User: The target is Mu-like prophage DNA circulation protein from Pseudomonadota.

Target sequence (residues unprefixed): MTTPNTGFYTAAHNTAEQLRNKAHKLTQLALAAINRKPPLMVREVPITGTIQQIAHEFYGDYKRADELLRLNPQIRYPNLIERGEWLNSYVK

Starting antibody Fv (chains H: and L:, each numbered sequentially): VH: EVQLVESGGGLVQPGGSLRLSCAASGFTISNKFMHWVRQAPGKGLEWVASIMPSIDHTSYADSVKGRFTISADTSKNTAYLQMNSLRAEDTAVYYCARLEQPRTVGVTLNLHYWGQGTLVTVSS VL: DIQMTQSPSSLSASVGDRVTITCRASQSISSFLAWYQQKPGKAPKLLIYSASSLASGVPSRFSGSRSGTDFTLTISSLQPEDFATYYCQQGLIMPLTFGQGTKVEIK

Predicted structure:
Amino acid sequence: MTTPNTGFYTAAHNTAEQLRNKAHKLTQLALAAINRKPPLMVREVPITGTIQQIAHEFYGDYKRADELLRLNPQIRYPNLIERGEWLNSYVK
Amino acid sequence: EVQLVESGGGLVQPGGSLRLSCAASGFTISNKFMHWVRQAPGKGLEWVASIMPSIDHTSYADSVKGRFTISADTSKNTAYLQMNSLRAEDTAVYYCARLEQPRTVGVTLNLHYWGQGTLVTVSS
Amino acid sequence: DIQMTQSPSSLSASVGDRVTITCRASQSISSFLAWYQQKPGKAPKLLIYSASSLASGVPSRFSGSRSGTDFTLTISSLQPEDFATYYCQQGLIMPLTFGQGTKVEIK
């Protein structure tokens, strides 16, 4: 396994492309950090169901299920989330 | 044993910069919310910033937004607070802190584990 | 942002006294309220989470309760080691916010 950061200097010459790709990724991460997500908050799961059903309950949008799952790495069974559990979520 | 050890505090002039470190042991920070909380001398507690590395989430108090940057190096199990454009009102003991870890990871925003704190003094 | 208004700002009490500290949230925070104890020169220590749940290793003389947006920390029989400053904190929504603190002094 190569080191994840090889010092930004791995294979120095095909590395110019790697460095540009890394700079682009850092730029996208910086833009995401300054592009405002709503505040985080905790919500109670109102029904037993799938993460898609819970995303619909929280946001009216089942397609935000992946976002919700990533905010909650403690979830082991995305298809069976119990009513009364508390999940991290965005305000909206 | 969960431990958080802050370092990097010191005396700095207004407008200067400083980087704080929070070295974690006894757990992996990648999927945890890590927080910085500060306390000015003789004053109460103020939340400063949070990070959850696995989802690249960062958030900041309005008082530091644009000047401070929280980050993490998961290979070193360490969170950082880069503080730029420092002001006298940033003088405080800076604590890093983490949620209690029941068998579920995540959600309660209450801070069970705290480091010892590192003092930042911003003075001419 | 949710403001946490804590009272009193300080109090004096004798060993054995029942001590009550209150904290009011500016809007509903459900039960997402934590209480911390801080002794001089030390980091805060979590006492109560989720309004009424005792943190691990915390003596049973500490208890928390909620009535709407009003929260109470009670020390049923004050001990010498309870001399400290106490903070409430809402954990429902970022930014995390703390009460201004209550200093408990032994008479």

All structures and binding effects discussed here are predicted, not measured.

The first trial is H:H57R, in CDR-H2, where histidine rests against the target's L40. Would it hurt the binder's grip?

Reply: Yes, predicted binding weakens. The variant has no reliable modelled placement, so the cause is uncertain, though a long, charged arginine may suit hydrophobic L40 poorly. The starting sequence remains the working design.

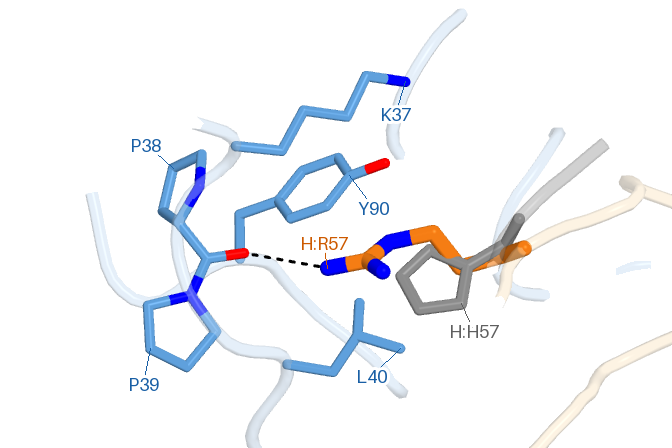
H:H57R near K37, L40 and Y90, with the old side chain gray, the new one orange and target residues blue. Only one of the repeated predictions is pictured each time, with dashes for its possible hydrogen bonds; the text follows the consensus of the predictions, so the two can differ.

User: H:T58, next door, has no consistent target contact. Is H:T58W a tighter or looser binder than the working design?

Reply: Neither; predicted affinity is similar. Tryptophan reaches K37, and the binder repositions so that H:D56 forms a salt bridge with K37 while H:N31 leaves P73. Gains and losses may cancel, and the mutation is dropped.

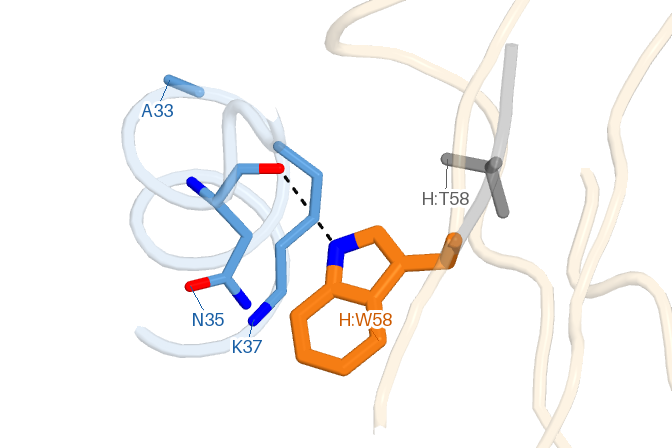
H:T58W with the target's A33, N35 and K37.

User: H:N31 in CDR-H1 touches P73. With H:N31Y, would the complex be more or less stable?

Reply: About equally stable, as modelled. The binder moves, but tyrosine meets only the same proline, so the ring apparently adds little. Asparagine stays.

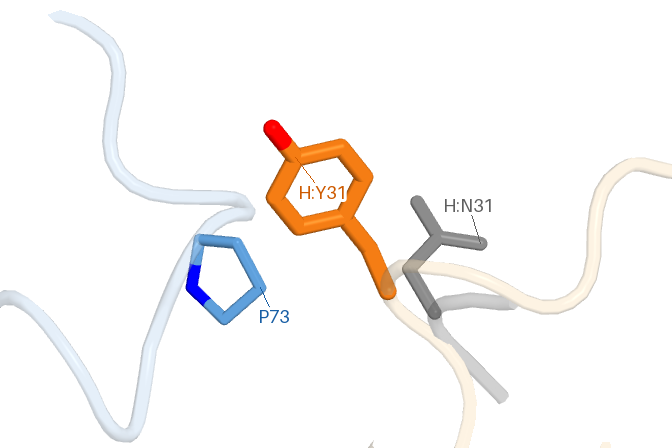
H:N31Y beside the target's P73.

User: H:L109 in CDR-H3 makes no lasting target contact. My colleague thinks H:L109F binds more poorly. Is that true?

Reply: No, predicted binding is comparable. Phenylalanine reaches L40, perhaps to little effect because other binder residues already cover it. Leucine stays.

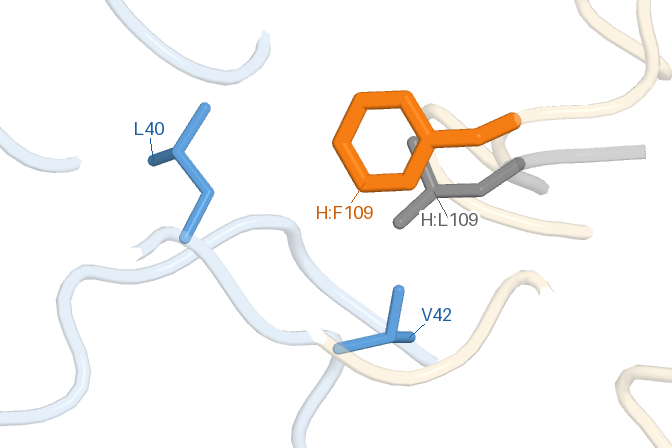
H:L109F with the target's L40 and V42.

User: L:F32 in CDR-L1 lies against V42 and W86. Would L:F32L hurt the grip?

Reply: No, it is predicted to improve it. Leucine keeps both contacts, and a smaller, more flexible hydrophobic side chain may fit these two strand residues better than a rigid ring. L:F32L enters the working design.

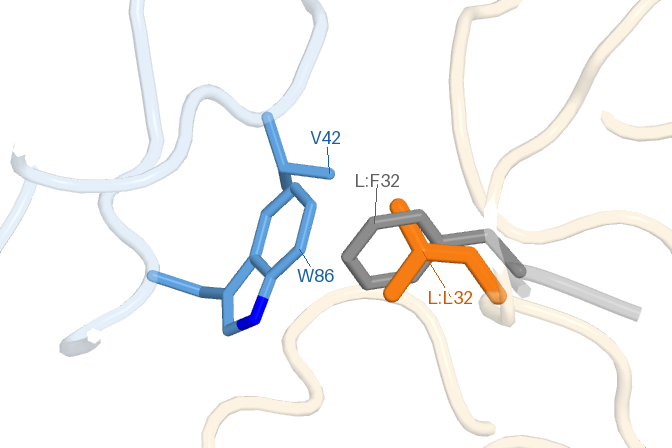
L:F32L with the target's V42 and W86.

User: Take H:T104R with L:M94Q. H:T104 in CDR-H3 has no regular partner, while L:M94 in CDR-L3 contacts L40 and shares a backbone hydrogen bond with it. Tighter or looser?

Reply: Tighter, by prediction. Glutamine preserves both interactions and adds a side-chain hydrogen bond to the L40 backbone. Arginine grazes the stretch from R83 to W86, and H:H57 gains K37 and Y90, while H:L109 is left without V42 contact. The extra hydrogen bond plausibly helps, but the credit cannot be divided. Both mutations carry forward.

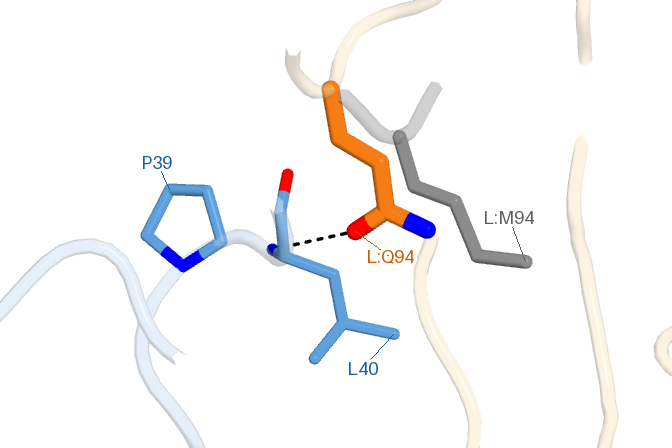
L:M94Q with the target's P39 and L40.

User: L:G91 in CDR-L3 just brushes V42. Would L:G91A make the complex more or less stable?

Reply: Computed stability is about the same. Alanine also only skims V42, so its methyl group probably buries little surface. Glycine stays.

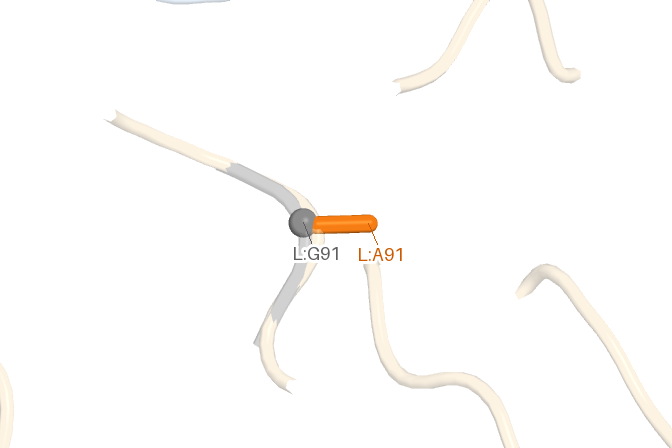
Close-up of L:G91A, with no target residue near enough to be drawn.

User: L:L32 now contacts V42 and W86. Is my colleague right that L:L32V binds more poorly?

Reply: No, binding is expected to be comparable. The shorter valine retains W86 but loses V42. The binder resettles, and CDR-H2 trades side-chain contacts with R70, K37 and Y90 for contacts with P73 and N35 and a hydrogen bond to K37, which may compensate. Leucine stays.

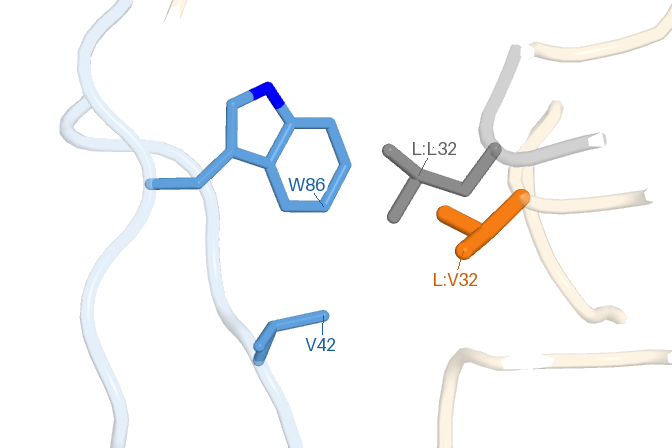
L:L32V with the target's V42 and W86.

User: H:M52 in CDR-H2 touches P73, and L:I93 in CDR-L3 touches M41 and V91. Would H:M52N with L:I93V hurt the grip?

Reply: No, predicted binding holds steady. Asparagine lets go of P73, and valine keeps only M41. As the binder shifts, H:I55 moves from R70 to P73 and H:D56 forms a salt bridge with K37, possibly offsetting the losses. Neither mutation is kept.

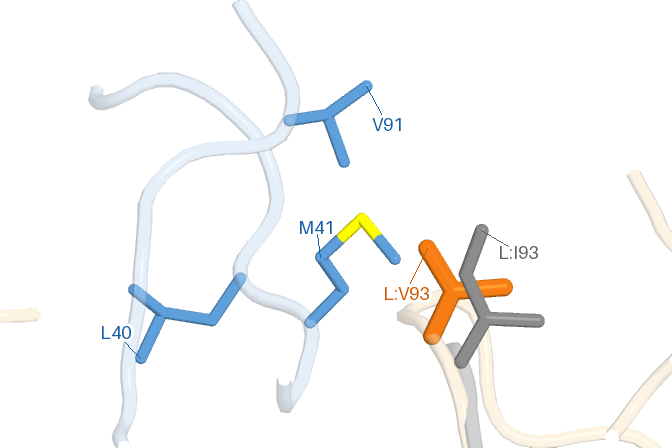
L:I93V with the target's L40, M41 and V91.

User: L:L92 in CDR-L3 makes a backbone hydrogen bond with V42. Is L:L92Y tighter or looser?

Reply: Much tighter, in the prediction. Tyrosine retains that bond and lies against M41, whose sulfur-containing side chain is a good partner for aromatic rings. Meanwhile H:P102 and H:V105 gain contact with W86, and H:R104 forms a salt bridge with E85. The ring may therefore both add packing and help seat CDR-H3. L:L92Y joins the working design.

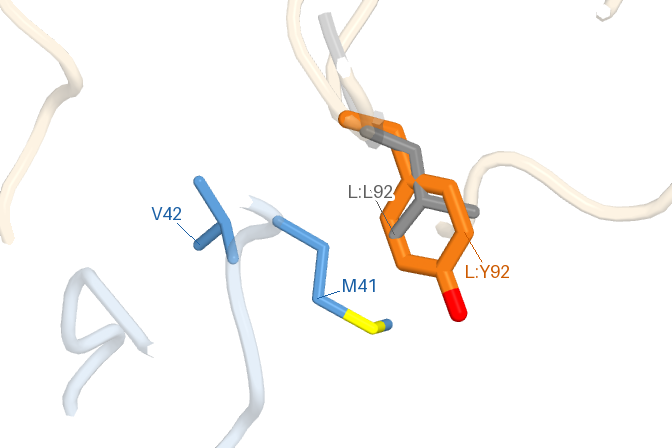
L:L92Y with the target's M41 and V42.

User: L:Q94 touches L40 and hydrogen-bonds to its backbone through both main chain and side chain. With L:Q94Y, is the complex more or less stable?

Reply: Far less stable, as modelled. Tyrosine keeps the packing and main-chain bond but loses the side-chain bond. H:H57 also loses K37, while H:P102 and H:R103 lose their hold on W86. Glutamine's amide probably provides an anchor that the bulky ring cannot, so it stays.

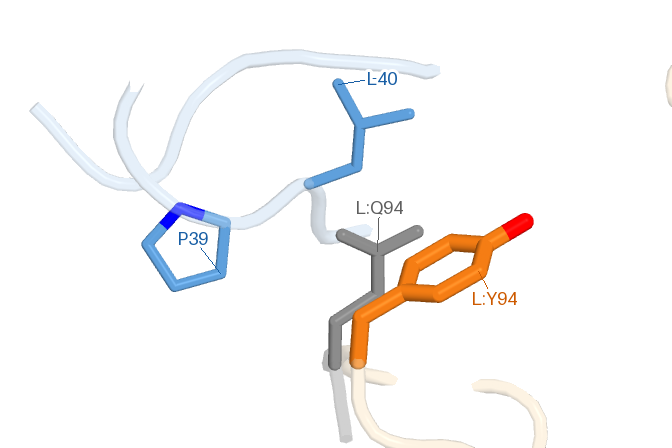
L:Q94Y with the target's P39 and L40.

User: Back at L:L32, which sits against V42 and W86, my colleague expects L:L32Y to bind more poorly. Is that so?

Reply: Yes, predicted binding is much weaker. Tyrosine touches both residues and even hydrogen-bonds to W86, but H:Q101 loses V42. As leucine also outperforms phenylalanine, an aromatic ring probably crowds this site. Leucine stays.

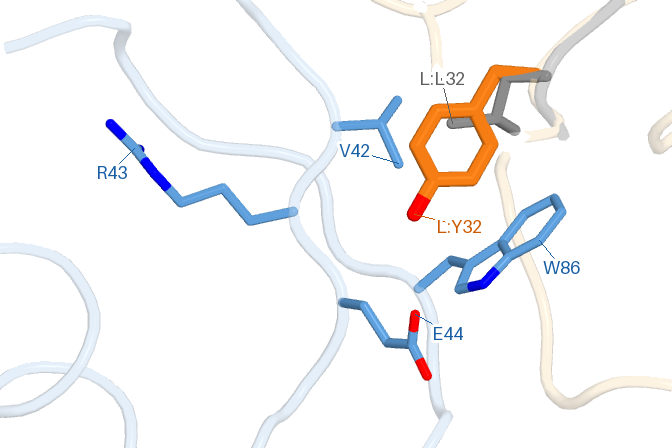
L:L32Y with the target's V42, R43, E44 and W86.

User: H:P102 in CDR-H3 rests on W86, and L:I93 on M41 and V91. Would H:P102L with L:I93V hurt the grip?

Reply: Yes, it is expected to weaken binding. Leucine fails to hold W86, and valine loses V91. Along CDR-H3, H:Q101 leaves V42, H:R103 loses its backbone hydrogen bond with W86, and H:R104 stops packing against E85. That pattern suggests a disturbed loop, though either mutation could contribute. Both are dropped.

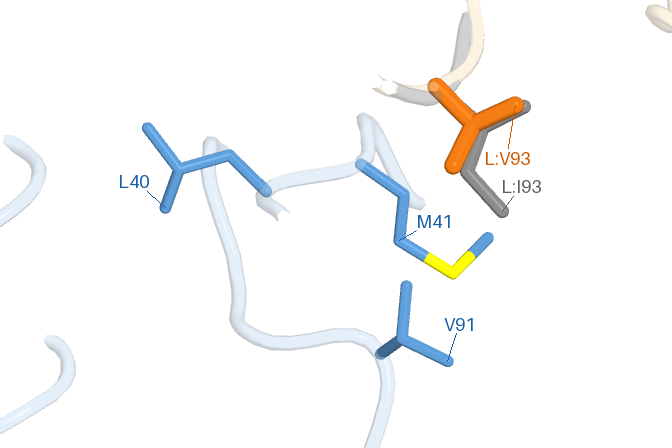
L:I93V alongside the target's L40, M41 and V91.

User: Is H:P102V alone, replacing that same proline against W86, tighter or looser?

Reply: Looser, by prediction. Valine has no stable contact, the binder moves, and the same neighbouring CDR-H3 interactions disappear. Replacing proline is thus enough to do harm, probably because its ring holds the loop in shape against the target. It stays.

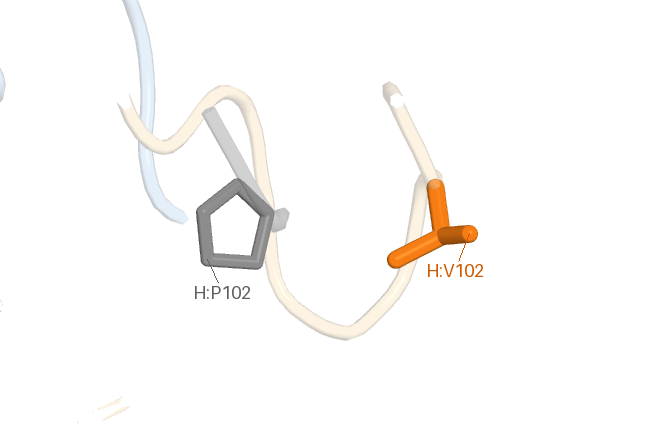
H:P102V, with the old binder overlaid on the new pose and no target residue near enough to be drawn.

User: H:I55 in CDR-H2 touches R70, and L:Q94 contacts L40 and hydrogen-bonds to its backbone. Would H:I55H with L:Q94L make the complex more or less stable?

Reply: Much less stable, as computed. Histidine touches R70 and L71. Leucine keeps the L40 packing and main-chain bond but cannot hydrogen-bond through its side chain. The binder shifts, and although H:L109 gains V42, H:Q101 loses it, H:H57 loses K37 and H:P102 loses W86. The resemblance to L:Q94Y points to the missing amide, but histidine may share the blame. Neither is kept.

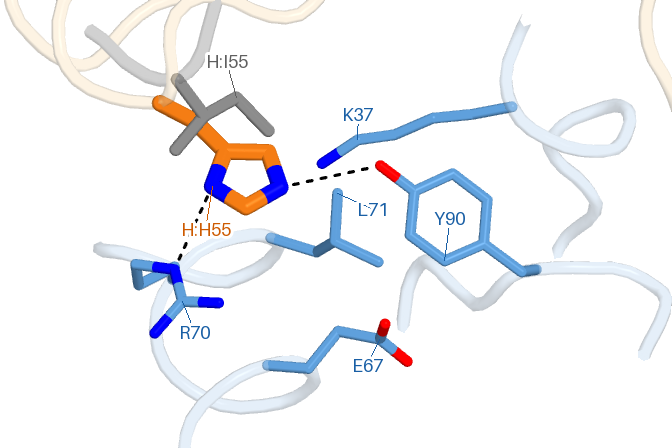
H:I55H with the target's K37, E67, R70, L71 and Y90.

User: My colleague thinks L:L32G, removing the side chain that meets V42 and W86, binds more poorly. Is that true?

Reply: Yes, the predictions agree. Glycine only grazes W86, and L:S31 and L:S50 lose contact with it too. L:Y92 gains packing with V42 and L:Q94 with P39, but this apparently cannot make up for the hydrophobic gap. Leucine stays.

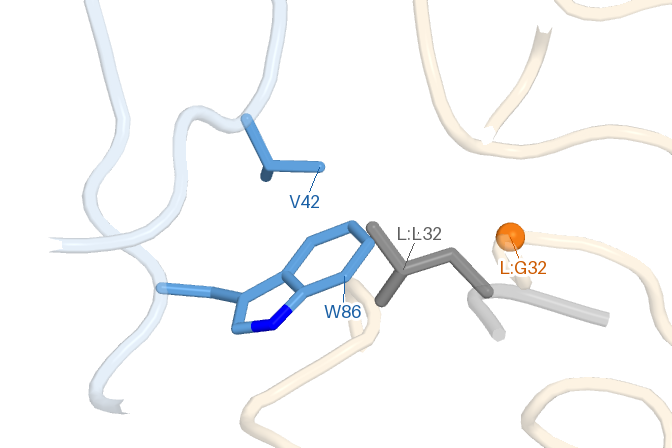
L:L32G with the target's V42 and W86.

User: Which design is best overall?

Reply: The one carrying H:T104R, L:F32L, L:L92Y and L:M94Q. Its interface is modelled with confidence, and it is predicted to bind far better than the start.

Its sequence: VH: EVQLVESGGGLVQPGGSLRLSCAASGFTISNKFMHWVRQAPGKGLEWVASIMPSIDHTSYADSVKGRFTISADTSKNTAYLQMNSLRAEDTAVYYCARLEQPRRVGVTLNLHYWGQGTLVTVSS VL: DIQMTQSPSSLSASVGDRVTITCRASQSISSLLAWYQQKPGKAPKLLIYSASSLASGVPSRFSGSRSGTDFTLTISSLQPEDFATYYCQQGYIQPLTFGQGTKVEIK

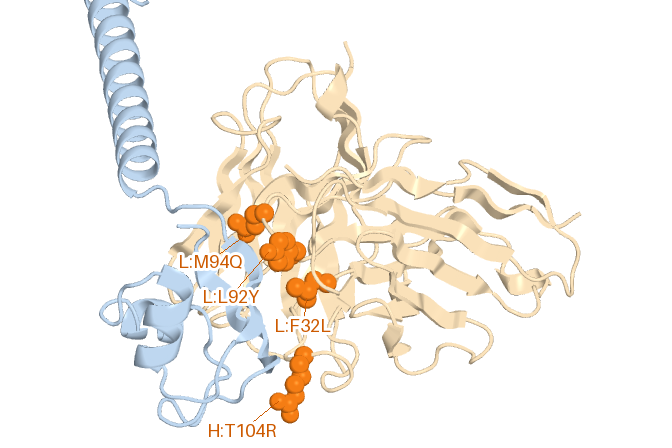
The whole final complex, with the target pale blue, the binder pale orange and side chains that differ from the start as orange spheres.

User: What does this target want from a binder?

Reply: The predictions favor a grip on two strand segments, L40 to V42 and E85 to W86. CDR-L3 pairs with the first through backbone hydrogen bonds, best with an aromatic L:Y92 against M41 and, apparently, the amide of L:Q94 bonded to the L40 backbone. V42 and W86 suit a medium aliphatic side chain at L:32, either leucine or valine. In CDR-H3, H:P102 appears to position the loop against W86, with H:R103 and H:R104 supplying positive charge to E85.

The predictions argue against aromatics or glycine at L:32, tyrosine and probably leucine at L:94, replacing H:P102, and, less certainly, arginine at H:57. Larger side chains at H:31, H:58, H:109 and L:91 bring no predicted gain, so an extra contact alone is not enough.